How do you grip a surface crowded with positive charge? This site on ribosome recycling factor from Gammaproteobacteria mixes long, flexible arginines and lysines with a tyrosine, a leucine and a tryptophan, and a binder has to repay the cost of taking water away from every charge it covers. All structures and binding outcomes here were computed, and none was measured.

The target: MKTSPNHIPVINLPSLLRKVIKAYALKAGIRASGCELYRIGRSRNWQLKASFEQLEHVVAFIQDSEEPSWQWLVNYLMSQRQALSHDELMRIAKLKSDITVNQLMARTDCTIAEARKVIDELEWLIE

The starting 65-residue minibinder: YMREEFEEMGMSEREIRRMERLFRRFFRRNFREGEAESFEDEMEYLFDEFIDEYMPRLERERARQ

Computed backbone of the complex, before any changes:
Amino acid sequence: MKTSPNHIPVINLPSLLRKVIKAYALKAGIRASGCELYRIGRSRNWQLKASFEQLEHVVAFIQDSEEPSWQWLVNYLMSQRQALSHDELMRIAKLKSDITVNQLMARTDCTIAEARKVIDELEWLIE
Amino acid sequence: YMREEFEEMGMSEREIRRMERLFRRFFRRNFREGEAESFEDEMEYLFDEFIDEYMPRLERERARQ
């Protein structure tokens, strides 16, 4: 799905540094993908601001690494991306009455499977 | 703990001693009691902030030879 340039997804990364080793290298690779990576105040919790394209680069970087302690993050980031994509598609689809699968795909450049899931859910809610 | 992290970053023994000395000073200047949920959270925060600030300096120094 193409990202909106005005709407950057934010992913929470609770206790990030306690779940990985070589954290400096991990943070450097994430930031090299263009992402904004921030600690929430002085807490152990982090936030990642990344477009969907940047997020794909981060996932690839982690997958190409040979660091086992980072690999859990691949599944977590992909799950968060999927949830954010679905929520955004629902929001866009609700803006236009009776939007079709094809119209949603044209507006958002999502896959047909993603659009069908959104339209099916909207039809359930109405009925 | 801290030494192990420095070794994984490829620091020489001389660089490790320098960074340890710098971190102790950094910690003393920046420690804020009660700001984090625990002392361990504050230590993690400050070590991470220290690395972010000082590693680029060390890397530039290495590049100059």

The binder's third helix supplied most of the starting interface. Its D41, E42, E44, D48 and D52 formed salt bridges, Y45 lay against target R39 and R42, and I51, M55 and E59 gathered around target Y24. Each design was built on and compared with the best so far, called the reference, initially this starting sequence.

The swaps R32A, E37K, L46Q and D48P rendered the binder less sticky in the prediction. No reliable pose emerged. D48 had bridged target K27 and R39, and proline both removes that charge and tends to disrupt helices, making it a plausible culprit.

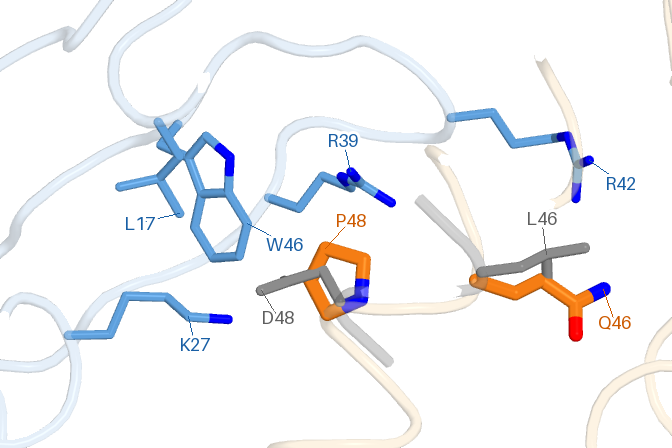
D48P and L46Q near target L17, K27, R39, R42 and W46, with old side chains gray, new ones orange and target residues blue. Throughout, dashed lines are the polar contacts of just the one model drawn; the text counts only contacts that most of the models share.

Carrying Y45W, D52N, M55L and E59L, the design was predicted to bind more weakly than the reference. Its placement was uncertain, but asparagine lacks the charge that D52 offered target K27 and R31, and leucine cannot reproduce E59's hydrogen bond to target Y24.

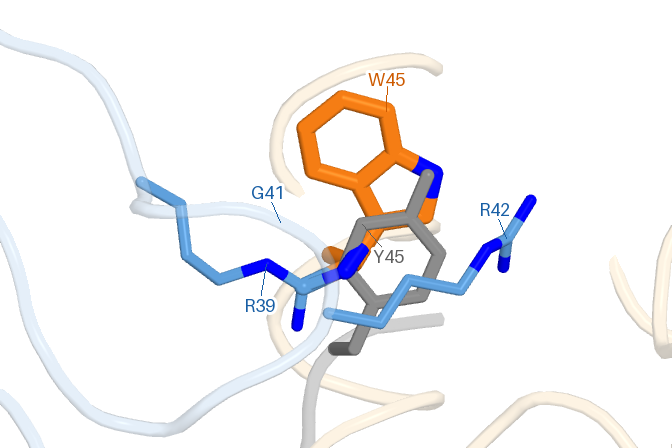
Y45W beside target R39, G41 and R42.

The computed change in binding for E35V, A36Q, D41E and E42R was a decrease. E42 had paired with target R42, so reversing its charge may have caused repulsion, though the new contacts could not be resolved.

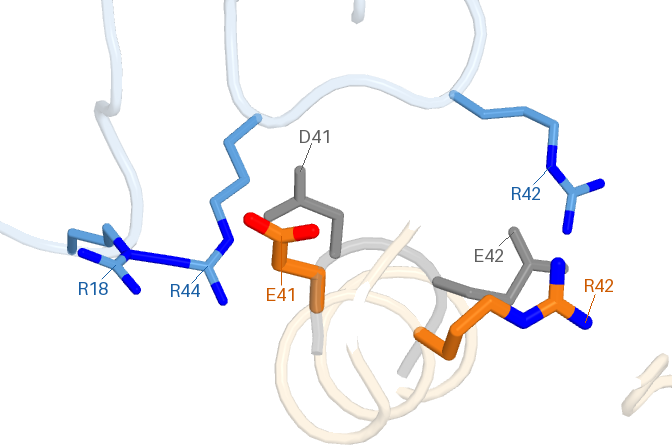
D41E and E42R with target R18, R42 and R44.

So here was the deal with E40Q and D52L: the design was predicted to bind worse, with no dependable pose. E40 had only grazed target R18, which makes removing D52's salt bridges the likelier cause.

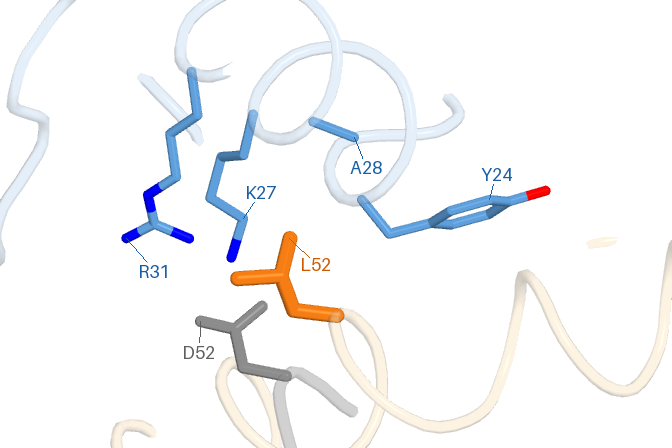
D52L among target Y24, K27, A28 and R31.

Y45E and I51Y left the modelled binder less sticky, and its position unclear. Glutamate might seem a natural partner for target R39 and R42, but it lacks the flat ring that tyrosine can lay along an arginine. The extra bulk beside target Y24 could also have hurt.

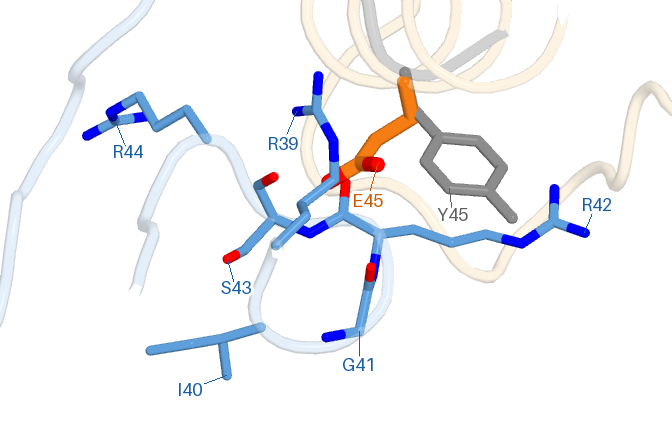
Y45E, laid onto the reference pose, along target R39 to R44.

With E33P and M43F, the design was expected to bind about as well as the reference. Neither position touched the target consistently before or after. Binder E44 gained a salt bridge to target R39, but the swaps were not kept.

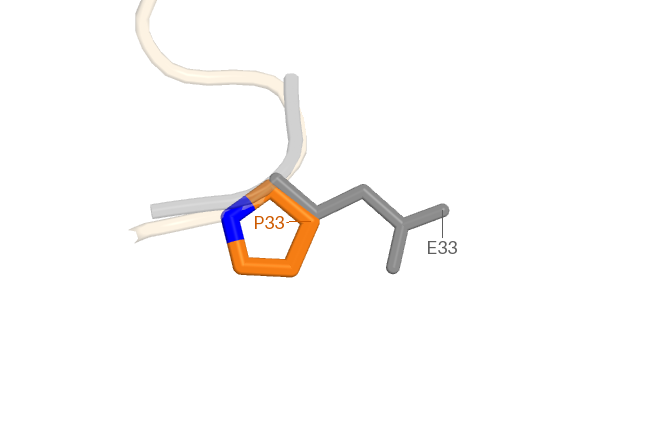
E33P, with no target residue close enough to draw.

For E4R, E7R and M9E, predicted binding increased, and this became the reference. Binder positions 4 and 7 stayed off the interface. M9 had rested on target Y24, whereas E9 merely brushed target K22, A23 and Y24. Binder E44 gained a bridge to target R39 but left target L17, and D52 lost its bridge to target R31. These mixed changes do not explain the gain.

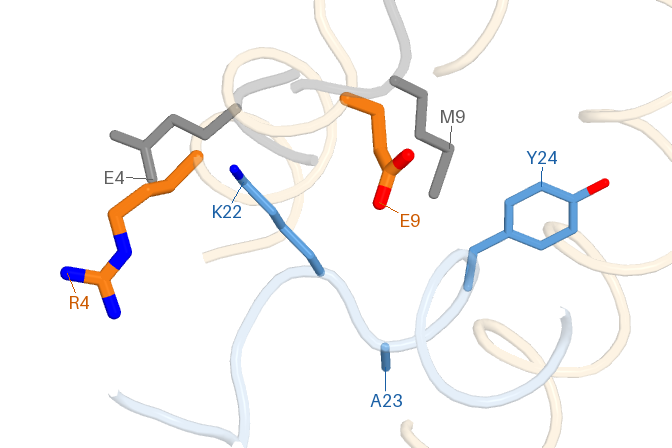
M9E and E4R with target K22, A23 and Y24.

Here was the story with E5A and E37P: the design bound better in the model, and both swaps were carried forward. Position 5 gave up a faint contact with target K22, while P37 settled against target S43, where glutamate had made no lasting contact. Binder A36 now met target R42 and E44 regained target L17, although E59's hydrogen bond went. Proline may have steadied the loop, but it was not tested alone.

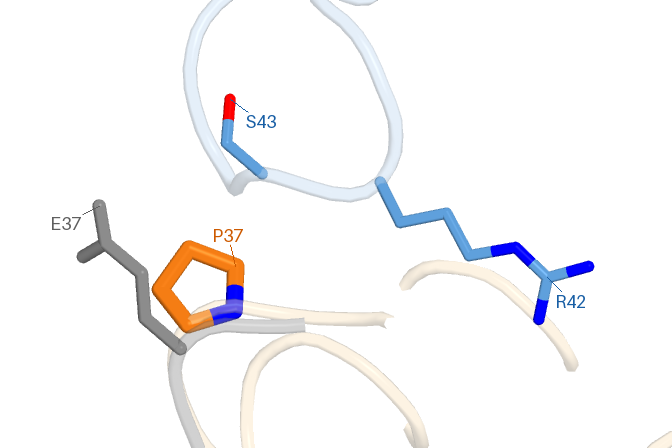
E37P next to target R42 and S43.

E44Q, Y45D, P56W and E59L made the binder far less sticky in the prediction, with no trustworthy pose. Neutralizing E44 removed a salt-bridge partner for target R18 and R39, and the packing of binder Y45 and P56 may have suffered too.

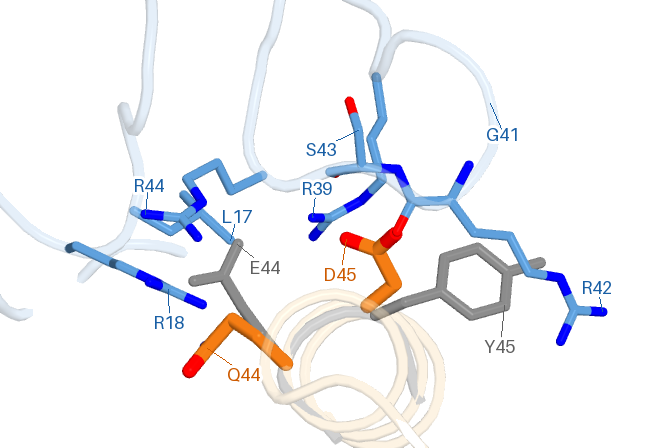
Y45D and E44Q, overlaid on the reference pose, near target L17, R18, R39 and R42.

Carrying E40W, D48Q, I51H and P56W, the design was predicted to be a much weaker binder. It could not be placed reliably. D48 had touched target L17 while pairing with target K27 and R39, and neutral glutamine is presumably a poor substitute between positive charges.

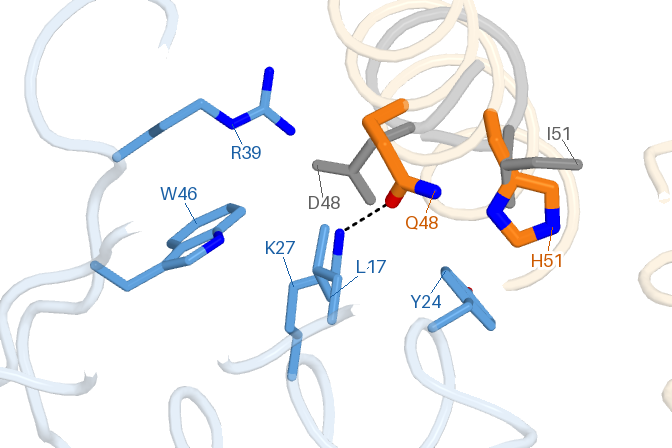
D48Q and I51H with target L17, Y24, K27, R39 and W46.

The computed result for E40V, D52Q, M55K and E59N was a large drop in binding. The new geometry was uncertain, but D52's charge had served target K27, and lysine brought a positive charge where M55 had lain against target Y24.

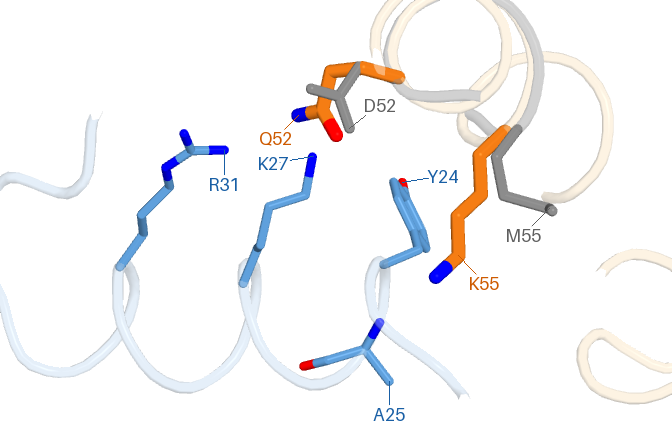
D52Q and M55K, laid onto the reference pose, with target Y24, A25, K27 and R31.

As for M2P, F6W, S12N and I51T, the design was predicted to bind better and became the reference. Only position 51 made steady contact, with the smaller threonine still against target Y24. Binder E9 now also leaned on that ring and hydrogen-bonded to the backbone of target A25, while D52 recovered target R31. The binder may have seated more snugly, though no single swap can take the credit.

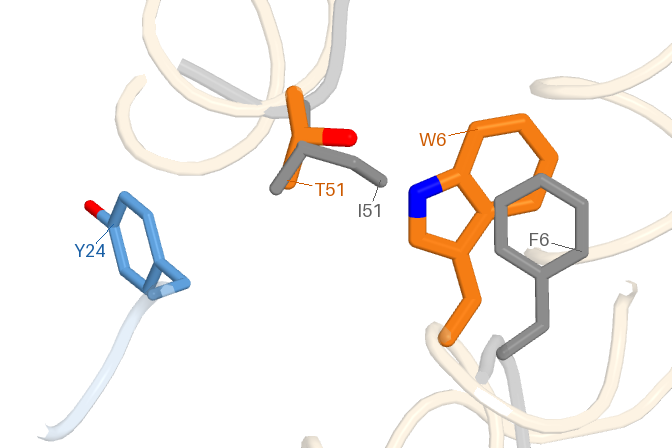
I51T and F6W with target Y24.

R32Q, Y45W, T51M and D52R rendered the modelled binder far less sticky. W45 and M51 kept their predecessors' partners, and Q32 removed a like charge near target R42. However, R52 replaced salt bridges with a positive charge against target R31, a likely penalty. Binder D41 also lost its bridge to target R18.

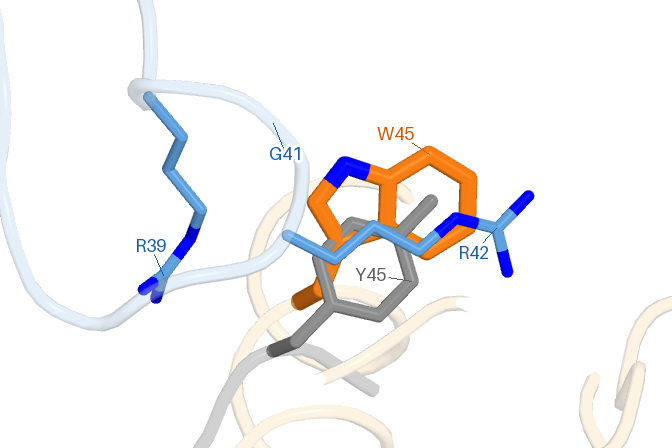
Y45W alongside target R39, G41 and R42.

Bearing E9R, D41G, Y45R and D48L, the design was expected to bind far more weakly, and no clear pose appeared. E9 had hydrogen-bonded to the backbone of target A23, Y24 and A25, while D41 and D48 had made salt bridges. Removing acids and adding arginines probably suited this positive surface poorly.

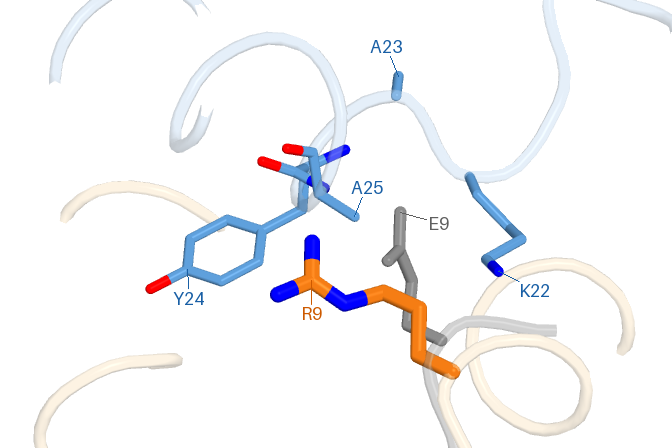
E9R, overlaid on the reference pose, beside target K22 to A25.

For N30M, Y45Q and E59D, predicted binding fell steeply. N30 and E59 had only skimmed the target, so suspicion falls on losing Y45's ring against target R39 and R42, although there was no firm pose to check.

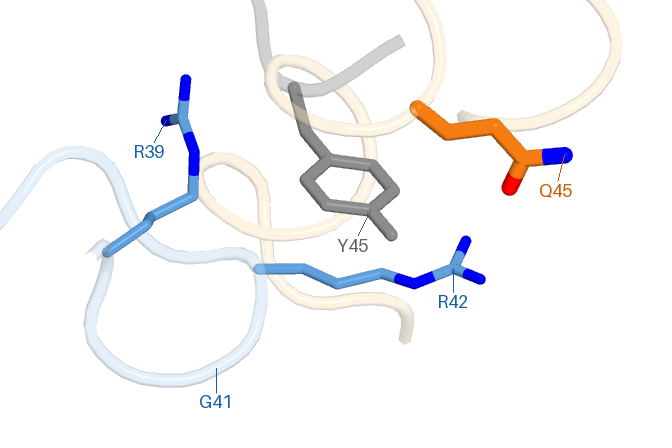
Y45Q, laid onto the reference pose, with target R39, G41 and R42.

The deal with E9V, E40V and E44D was much worse predicted binding. V9 touched target K22, but its side chain cannot hydrogen-bond. The shorter D44 held target R39 while losing target L17 and R18, and binder D41 also let go of that arginine. New contacts from V40 and D44 to target R44 apparently did not compensate.

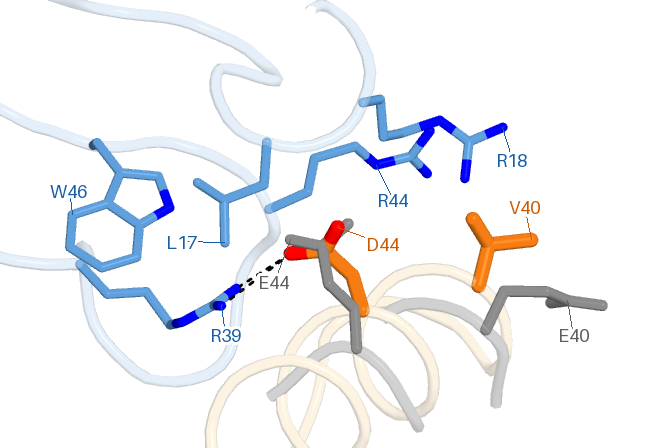
E44D and E40V near target L17, R18, R39, R44 and W46.

E9F, D52V and E59I left the binder far less sticky in the model, with its placement unresolved. Greasy side chains could supply neither E9's hydrogen bonds nor D52's salt bridges, which may account for the loss.

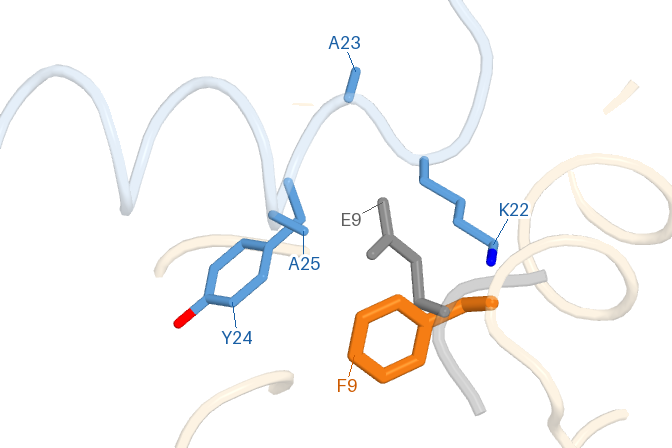
E9F beside target K22, A23, Y24 and A25.

Carrying E9M, P37E, M55I and P56A, the design was predicted to be a far weaker binder. M9 and I55 both touched target Y24, but E9's hydrogen bonds vanished, as did the prolines' contacts with target S43 and Y24. New hydrogen bonds from binder E8 and D48 seemingly fell short of replacing them.

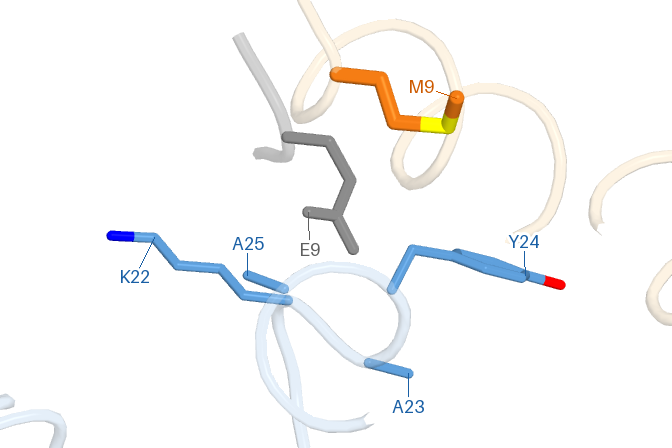
E9M with target K22, A23, Y24 and A25.

The computed change for S38W, E42Y and Y45Q was a large decrease in binding. W38 made no steady contact, Y42 only grazed target R42 where glutamate had formed a salt bridge, and binder P37 left target S43. Q45 still reached target R39 and R42, though perhaps less effectively than a ring.

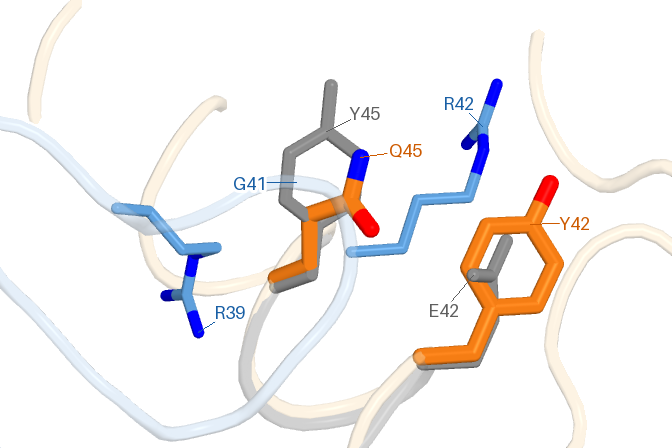
Y45Q and E42Y near target R39, G41 and R42.

The best design combined M2P, E4R, E5A, F6W, E7R, M9E, S12N, E37P and I51T. It had a confidently modelled interface and was predicted to bind far better than the start.

Its sequence: YPRRAWREEGMNEREIRRMERLFRRFFRRNFREGEAPSFEDEMEYLFDEFTDEYMPRLERERARQ

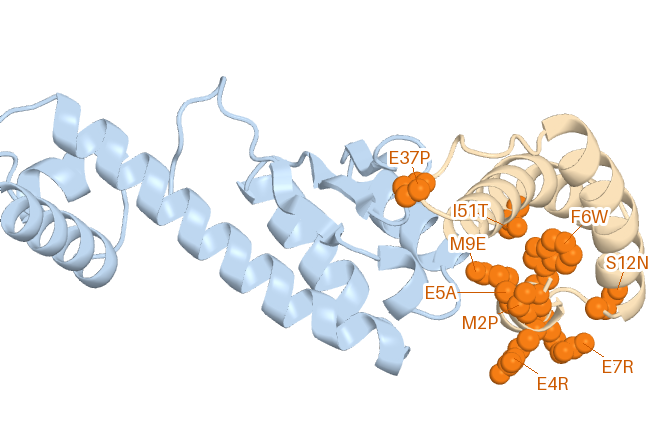
The final complex, with the target pale blue, the binder pale orange and side chains that differ from the start as orange spheres.

So what does this target want? The predictions favored an acidic helix face: binder D41 for target R18 and R44, E42 for target R42, E44 for target R18 and R39, D48 for target K27 and R39, and D52 for target K27 and R31. Among those acids, they favored tyrosine at binder position 45, lying along the target's arginines.

Around target Y24, the preferred arrangement was packing from binder T51, M55 and P56, with glutamate at position 9 reaching the nearby target backbone. A loop proline at binder position 37 fitted against target S43. Because swaps came in groups, these individual preferences remain inferences. The predictions consistently disfavored designs that neutralized or reversed the salt-bridging acids, replaced Y45, even with an acid, or traded E9 for a hydrophobic or positive side chain.